Q: The target is OR486, with this sequence: MPSEEEEKRRAKQVAKEKILEQNPSSKVQVRRVQKQGNTIRVELEITENGKKTNITVEVEKQGNTFTVKRITETVGSLEHHHHHH

The starting antibody Fv, numbered sequentially along each chain, is: VH: DVQLQESGPSLVKPSQTLSLTCSVTGDSLSNKAISWIRKFPGNRLEYMGFVKSYDSTTYNPSLKSRISITRDTSKNQYYLDLNSVTTEDTATYYCANFFIYYWGQGTLVTVSA VL: DIVLTQSPATLSVTPGNSVSLSCRASQSIDDDLHWYQQKSHESPRLLIKYADFHISGIPSRFSGSGSGTDFTLSINSVETEDFGMYFCQQLWDPPFTFGGGTKLEIK

Here is the predicted structure of the unmutated complex.
């Protein structure tokens, strides 16, 4: 049985692959990985042509299989708003 | 289960365009994005580029002025065109799925006068 | 472009002994590194993905380790069928470059 850290690493890899397949010209940075039961949320920042987009990928663990179940994207950059606070 | 097969000429003259086809069979995410890689004499591998469903390509900057990678989704075929070849382009050419887990058999292309 | 430097270029080993192959990246690539084996007249075969993930059907004597910039492929008790070329590849930023390779040969 993989440790929580191994599960998070696997989910990160699966999420990055899915996002890069859809956006292969982009730079993808993982910002946070959070486990909630059998769901692992991978928060990513995509940079393309200087534009940053925040994406959350929900990965579900079923046994030893990790599957992307949902992709949610936020338009614009949240980093600028955080810096003003 | 994914299968990839390269086809095209084995001999090309300098200054001509090298044109290869990758035929993909099997259902997988790899059917939507394909990479091209070549192996030179002396065992050096070079990532050439990829194409995905809707016009996005990424080319190795070393080839950018000469390379075109295209696809025909209705046929599950992907095409490599390399213009203005020289003897330095002699290599074994492979297609692979985007993440390069599955490789075609490879096709040797010799560029010779 | 991210440069991958593999060392040594050639590694001579007697079957039964263990070896380690090095791949060093010119910048951090997290764990986005694959290892391939290519024997003469064959297509490359994926051995390890994401630095240390074992691929089904690959003998357990192959293992990977590392993250960031320094990566190692280990072969425990080399067998005669293991001789050939070994390449690392990064999938952090396009173009997804390969290392120069290590030739594993019989001593």
């Amino acid at each position: 049985m993989p440790s929580e850290e191994e599960e998070k690493r696997r989910a990160k890899q699966v999420a990055k692959e899915k996002i890069l397949e859809q956006n292969p010209s982009s730079k993808v940075q993982v910002r946070r990985v959070q486990k909630q039961g059998n769901t692992i949320r991978v928060e990513l920042e995509i940079t393309e042509n200087g534009k940053k987009t925040n994406i959350t990928v929900e990965v579900e663990k079923q046994g030893n299989t990790f599957t992307v179940k949902r992709i949610t994207e936020t338009v614009g950059s949240l980093e600028h708003h955080h810096h003003h606070h | 289960d994914v299968q990839l097969q390269e086809s095209g000429p084995s001999l090309v003259k300098p200054s001509q365009t090298l044109s290869l086809t990758c035929s993909v069979t099997g259902d997988s995410l790899s059917n939507k994005a394909i990479s091209w890689i070549r192996k030179f004499p002396g065992n050096r591998l070079e990532y050439m580029g990829f194409v995905k469903s809707y016009d996005s390509t990424t080319y190795n900057p070393s080839l950018k002025s000469r390379i075109s990678i295209t696809r025909d989704t209705s046929k599950n075929q992907y095409y490599l065109d390399l213009n203005s070849v020289t003897t330095e382009d002699t290599a074994t050419y492979y297609c692979a799925n985007f993440f390069i887990y599955y490789w075609g058999q490879g096709t040797l292309v010799t560029v010779s006068a | 472009d991210i440069v991958l430097t593999q060392s040594p270029a050639t590694l001579s080993v007697t079957p039964g002994n263990s070896v380690s192959l090095s791949c060093r990246a010119s910048q951090s690539i997290d764990d986005d590194l694959h290892w391939y084996q290519q024997k003469s007249h064959e297509s490359p075969r994926l051995l390890i993905k994401y630095a240390d993930f074992h691929i089904s059907g690959i003998p357990s004597r192959f293992s990977g380790s590392g993250s960031g910039t320094d990566f190692t492929l280990s072969i425990n008790s080399v067998e005669t069928e293991d001789f050939g070329m070994y390449f690392c590849q990064q999938l952090w930023d396009p173009p997804f470059t390969f290392g120069g390779g290590t030739k594993l040969e019989i001593k």

A: All structures and outcomes here come from computer prediction, and nothing is measured in a lab.

Q: What does heavy Phe50Leu/light Trp92Leu do?

A: Heavy Phe50 in CDR-H2 rests on target Pro24, while light Trp92 in CDR-L3 only grazes target Lys16. The pair is predicted to bind far better and becomes the reference, the design that further substitutions build on. Heavy Leu50 keeps the proline contact, and light Leu92 lies against target Lys27. Light Asp30 and Asp31 gain salt bridges to target Lys16, as does light Lys49 to target Glu17. Smaller side chains may let the binder settle more snugly, though neither earns the credit alone.

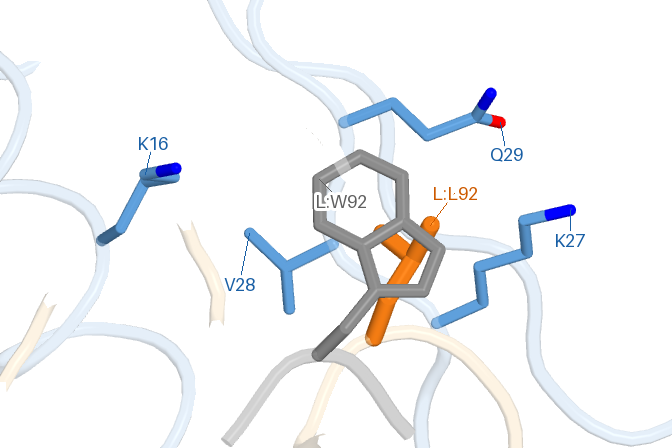
Light Trp92Leu near target Lys16 and Lys27, with the old side chain gray, the new one orange and target residues blue. Each close-up shows one of several predicted models, with close polar atoms joined by dashes; the discussion ignores those that don't recur across predictions.

Q: How about light Asp30Glu/Asp93Glu?

A: Light Asp30 in CDR-L1 pairs with target Lys12 and Lys16, and light Asp93 in CDR-L3 touches target Lys27. Predicted affinity decreases sharply. Light Glu93 gains a salt bridge to Lys27, but light Glu30 loses Lys12. The charges are unchanged, so extra length probably matters.

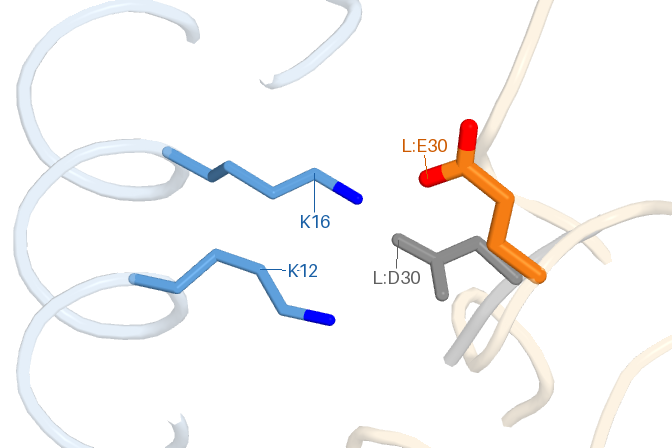
Light Asp30Glu beside target Lys12 and Lys16.

Q: And heavy Phe98Glu/Phe99Glu?

A: In CDR-H3, Phe98 covers target Leu20 and Pro24, and Phe99 covers target Glu17, Leu20 and Glu21. This step comes out far behind in the prediction. No reliable binding arrangement emerges, plausibly because carboxylates suit neither the nonpolar patch nor its acidic neighbours.

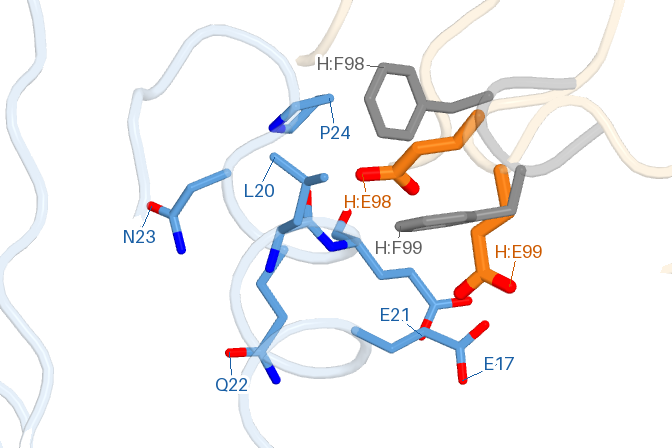
Heavy Phe98Glu/Phe99Glu laid onto the earlier design's pose, near target Glu17, Leu20, Glu21 and Pro24.

Q: What happens with light Tyr50Lys/Asp52Tyr?

A: In CDR-L2, Tyr50 lies along the target helix at Gln13, Lys16 and Glu17, while Asp52 pairs with target Arg9 and Arg10. The variant is predicted to bind much worse, and its placement is uncertain. Adding a positive charge and removing a negative one likely disagrees with this largely basic surface.

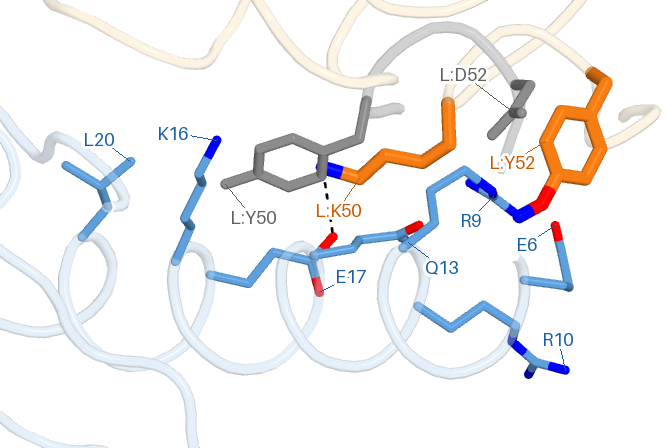
Light Tyr50Lys/Asp52Tyr with target Arg9, Arg10, Gln13, Lys16 and Glu17.

Q: What about heavy Ser30Thr/light Pro94Leu?

A: Heavy Ser30 in CDR-H1 has no lasting target contact, and light Pro94 in CDR-L3 touches target Ser26. The step is predicted to be harmful. Light Leu94 meets target Ser25 instead, and light Asp30, Asp31 and Tyr50 lose contacts with target Lys16. Removing the rigid proline may shift the light chain's seating.

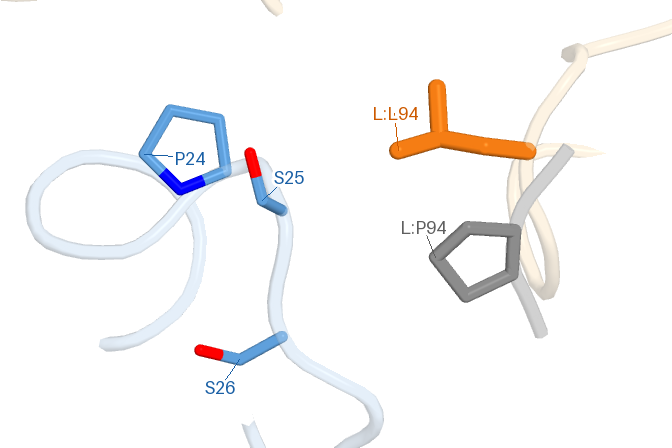
Light Pro94Leu by target Pro24, Ser25 and Ser26.

Q: How does heavy Leu50Phe/light Leu92Asp fare?

A: These leucines touch target Pro24 and Lys27, respectively. Predicted affinity decreases. Heavy Phe50 adds contact with target Ser25 and light Asp92 pairs with Lys27, but light Asp30 and Asp31 lose their bridges to target Lys16. Those losses may outweigh the gains.

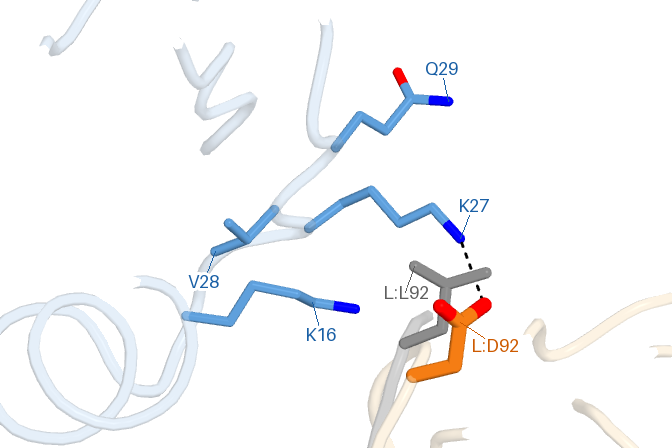
Light Leu92Asp near target Lys16 and Lys27.

Q: And light Asp32Gln/Phe53Tyr?

A: Asp32 in CDR-L1 forms a salt bridge with target Lys16, and Phe53 in CDR-L2 leans on target Arg10. The prediction puts this variant far behind, without a dependable pose. Glutamine's length or tyrosine's hydroxyl could be hard to accommodate, but the cause is unresolved.

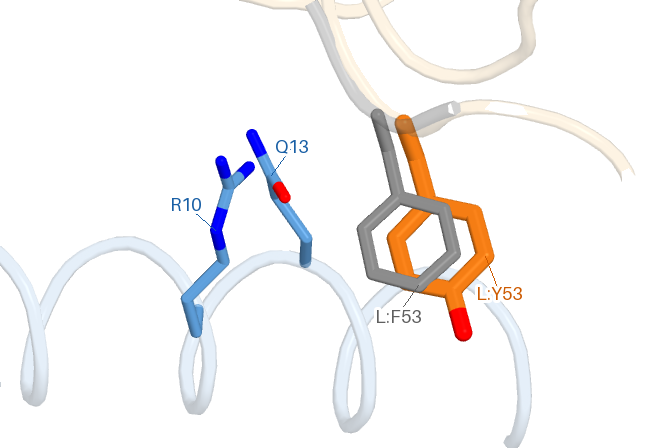
Light Phe53Tyr laid onto the earlier design's pose, beside target Arg10 and Gln13.

Q: What does heavy Phe99Glu/light Asp32Asn do?

A: Heavy Phe99 spans target Glu17, Leu20 and Glu21, and light Asp32 pairs with target Lys16. The variant is predicted to bind worse. Light Asn32 holds Lys16 by a hydrogen bond, but heavy Glu99 touches only Glu21. Lost nonpolar cover over the helix is a likely contributor.

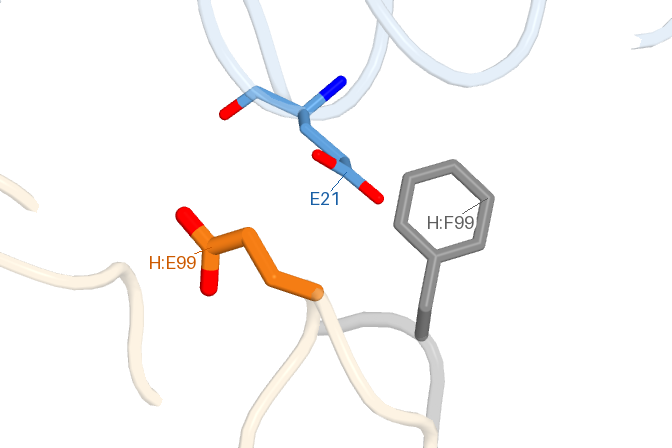
Heavy Phe99Glu near target Glu21, with the old binder laid onto the new pose.

Q: How about light Asp31Glu/Tyr50Asn?

A: Asp31 in CDR-L1 bridges target Lys12 and Lys16, while light Tyr50 covers target Gln13, Lys16 and Glu17. Predicted affinity decreases greatly. Light Glu31 now pairs with target Arg9 and Lys12, and light Asn50 touches Gln13 and hydrogen-bonds to Glu17. Both let go of Lys16, which may explain the drop.

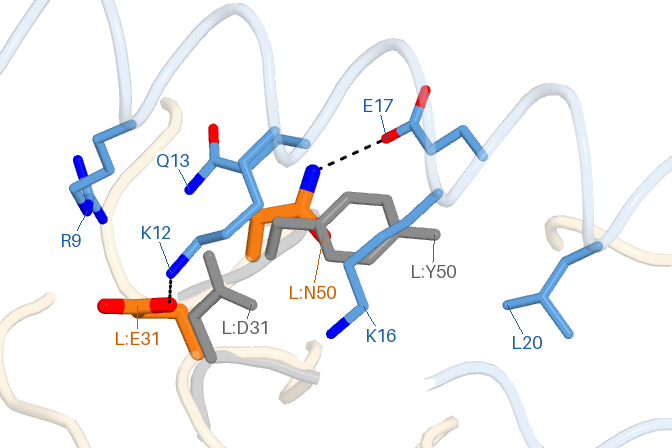
Light Asp31Glu/Tyr50Asn among target Arg9, Lys12, Gln13, Lys16 and Glu17.

Q: What about light Lys49Arg alone?

A: This framework lysine forms a salt bridge with target Glu17. The substitution is predicted to be very harmful, leaving no trustworthy pose. Since the charge stays, arginine's broader tip may simply not fit.

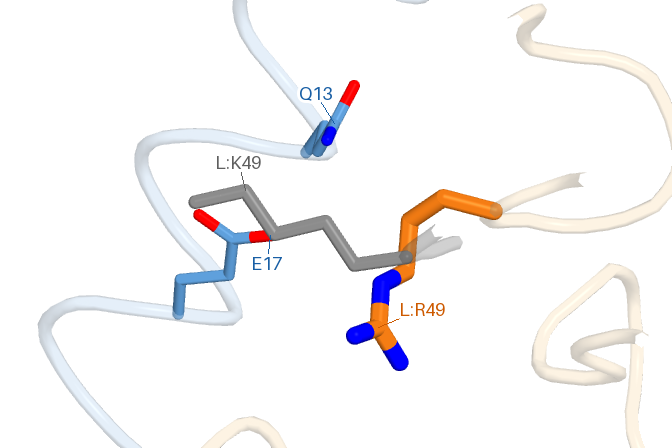
Light Lys49Arg beside target Gln13 and Glu17.

Q: And light Tyr50Arg/Phe53Leu?

A: The tyrosine covers target Gln13, Lys16 and Glu17, and the phenylalanine meets target Arg10. This pair comes out far behind in the prediction. Light Leu53 still touches Arg10, but light Arg50 rests only on Gln13 and brings its positive charge near Lys16. Repulsion and the missing ring are plausible causes.

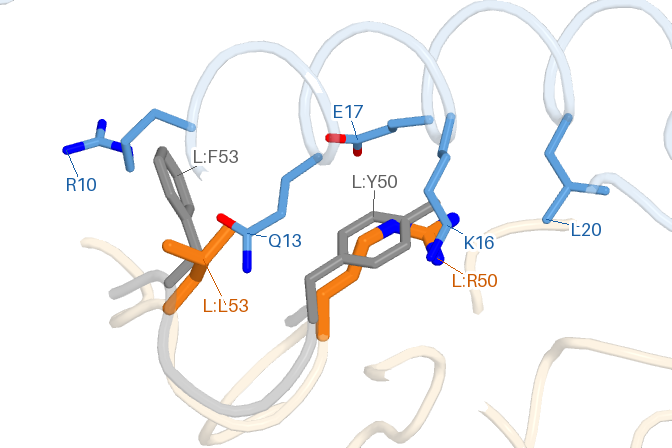
Light Tyr50Arg/Phe53Leu with target Arg10, Gln13, Lys16 and Glu17.

Q: What happens with light Leu92Val/Phe96Met?

A: In CDR-L3, Leu92 lies against target Lys27, and Phe96 brushes target Leu20, Pro24 and Ser26. Predicted affinity decreases. Light Val92 only skims the target, light Met96 makes no consistent contact, and some contacts with target Lys16 disappear. The replacements probably fill this space less well.

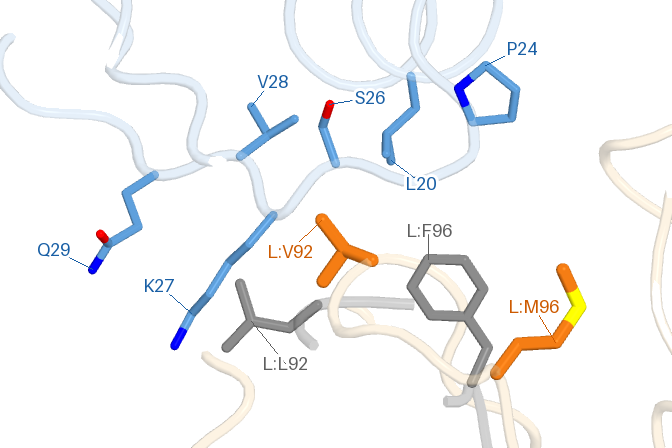
Light Leu92Val/Phe96Met near target Leu20, Pro24, Ser26 and Lys27.

Q: How does light Asp32Glu/Asp93Asn fare?

A: Light Asp32 pairs with target Lys16, and light Asp93 touches target Lys27. The variant is predicted to bind far worse and cannot be placed reliably. Either extra length at position 32 or lost charge at 93 could be responsible.

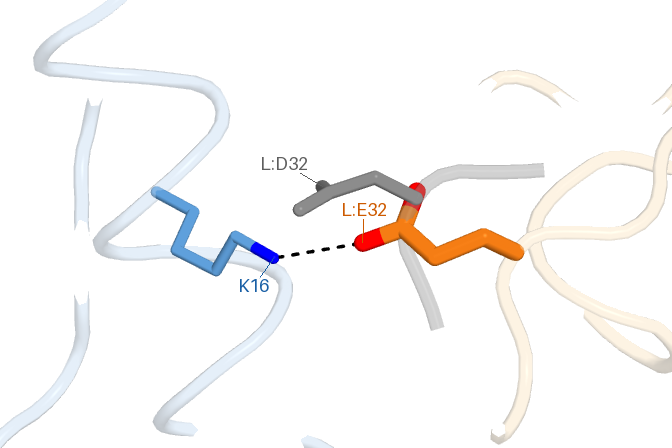
Light Asp32Glu beside target Lys16.

Q: And light Asp31Gln/Leu92Val?

A: Light Asp31 bridges target Lys12 and Lys16 and hydrogen-bonds to target Gln13, while light Leu92 meets target Lys27. This step is predicted to be strongly harmful. No convincing complex emerges, perhaps because a charge anchor and a nonpolar contact weaken together.

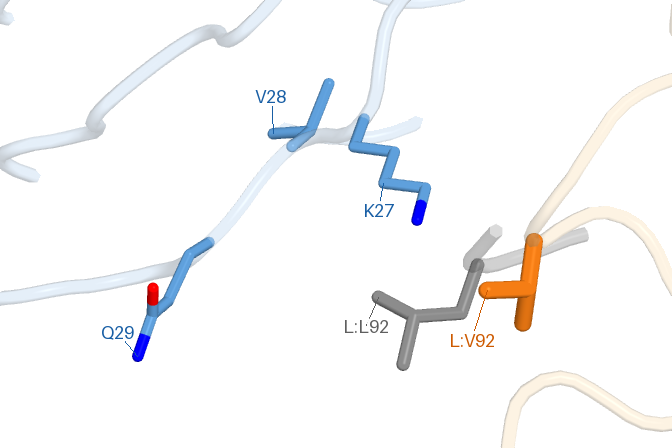
Light Leu92Val by target Lys27, Val28 and Gln29.

Q: What about light Asp32Ser alone?

A: It replaces an aspartate salt-bridged to target Lys16. Predicted affinity increases, and this becomes the reference. Light Ser32 hydrogen-bonds to the same lysine. With light Asp30 and Asp31 already supplying negative charge, a small neutral partner may ease crowding or repulsion within the loop.

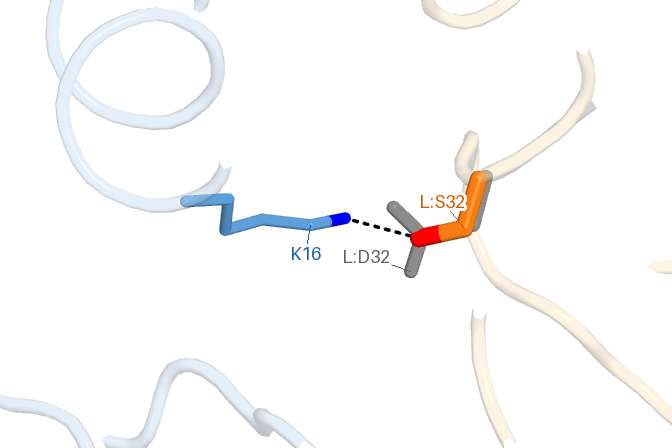
Light Asp32Ser beside target Lys16.

Q: What does heavy Thr58Ile/Phe99Tyr do?

A: Thr58 in CDR-H2 hydrogen-bonds to target Ser25, and heavy Phe99 covers target Glu17, Leu20 and Glu21. The pair falls far behind the reference in the prediction. Heavy Ile58 touches Ser25 without that bond, while heavy Tyr99 keeps the packing and adds hydrogen bonds to the target backbone. These contacts do not readily explain so large a loss.

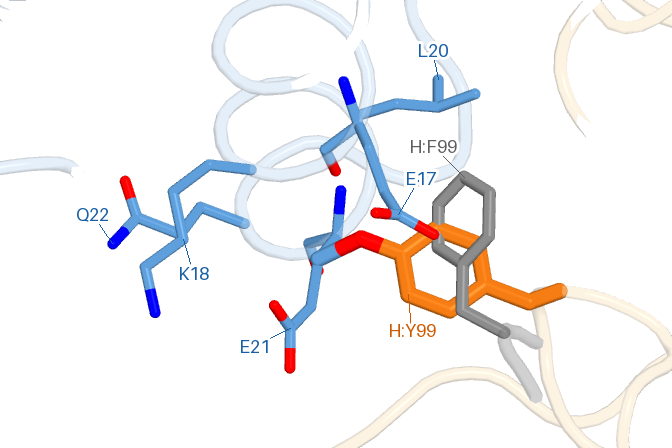
Heavy Phe99Tyr against target Glu17, Leu20 and Glu21.

Q: How about heavy Phe98Val/Phe99Met?

A: The first ring touches target Leu20 and Pro24, the second target Glu17, Leu20 and Glu21. This variant comes out ahead in the prediction and becomes the reference. Heavy Val98 retains only Pro24, while heavy Met99 keeps all its predecessor's partners. Heavy Lys52 gains a hydrogen bond to target Ser25, and heavy Tyr101 settles against target Glu17. Slimmer nonpolar side chains may improve the fit, though their separate effects are unknown.

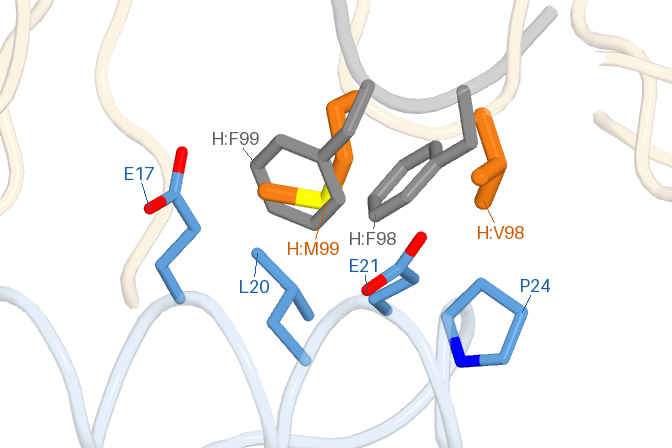
Heavy Phe98Val/Phe99Met with target Glu17, Leu20, Glu21 and Pro24.

Q: And heavy Leu50Phe alone?

A: Heavy Leu50 now rests on target Pro24 and Ser25. The variant is predicted to bind worse, so leucine stays. Phenylalanine touches the same residues, but heavy Lys52 loses its hydrogen bond to Ser25, suggesting that the larger ring disturbs the local fit.

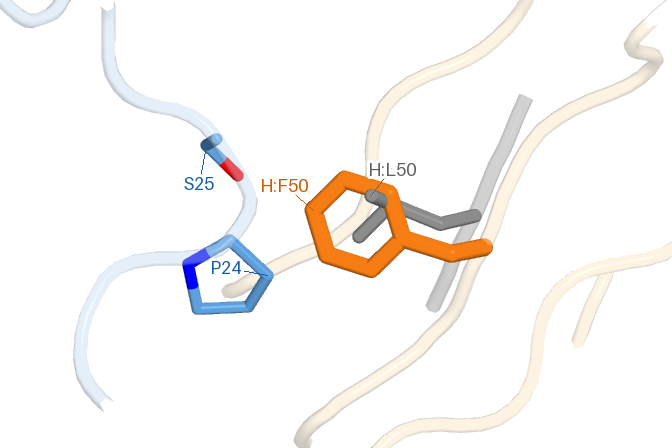
Heavy Leu50Phe by target Pro24 and Ser25.

Q: Which design is best overall?

A: It carries heavy Phe50Leu/Phe98Val/Phe99Met and light Asp32Ser/Trp92Leu, and is predicted to bind far better than the start, with a confidently modelled interface. Its sequence is: VH: DVQLQESGPSLVKPSQTLSLTCSVTGDSLSNKAISWIRKFPGNRLEYMGLVKSYDSTTYNPSLKSRISITRDTSKNQYYLDLNSVTTEDTATYYCANVMIYYWGQGTLVTVSA VL: DIVLTQSPATLSVTPGNSVSLSCRASQSIDDSLHWYQQKSHESPRLLIKYADFHISGIPSRFSGSGSGTDFTLSINSVETEDFGMYFCQQLLDPPFTFGGGTKLEIK

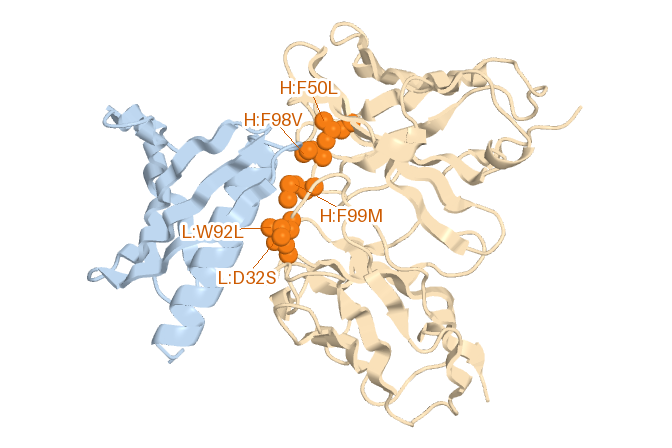
The whole final complex, with the target pale blue, the binder pale orange and side chains that differ from the start as orange spheres.

Q: What does this target want from a binder?

A: Along the target's basic helix, the predictions favor short acids: light Asp30 and Asp31 facing Lys12 and Lys16, and light Asp52 facing Arg9. They also favor small, neutral light Ser32 beside target Lys16, the ring of light Tyr50 across the helix, and light Lys49 paired with target Glu17.

Elsewhere they favor moderately sized nonpolar side chains: heavy Leu50 and Val98 on target Pro24, heavy Met99 around target Leu20, and light Leu92 on target Lys27. Light Pro94 and Phe96 and heavy Thr58 appear worth keeping.

They disfavor arginine at light 49 and phenylalanine at heavy 50. Paired substitutions, where blame is less certain, also argue against acids at heavy 98 and 99, positive charge at light 50, and longer side chains at light 30 to 32. Keeping a charge or adding a salt bridge is no guarantee of better predicted binding, especially when contacts with target Lys16 are lost.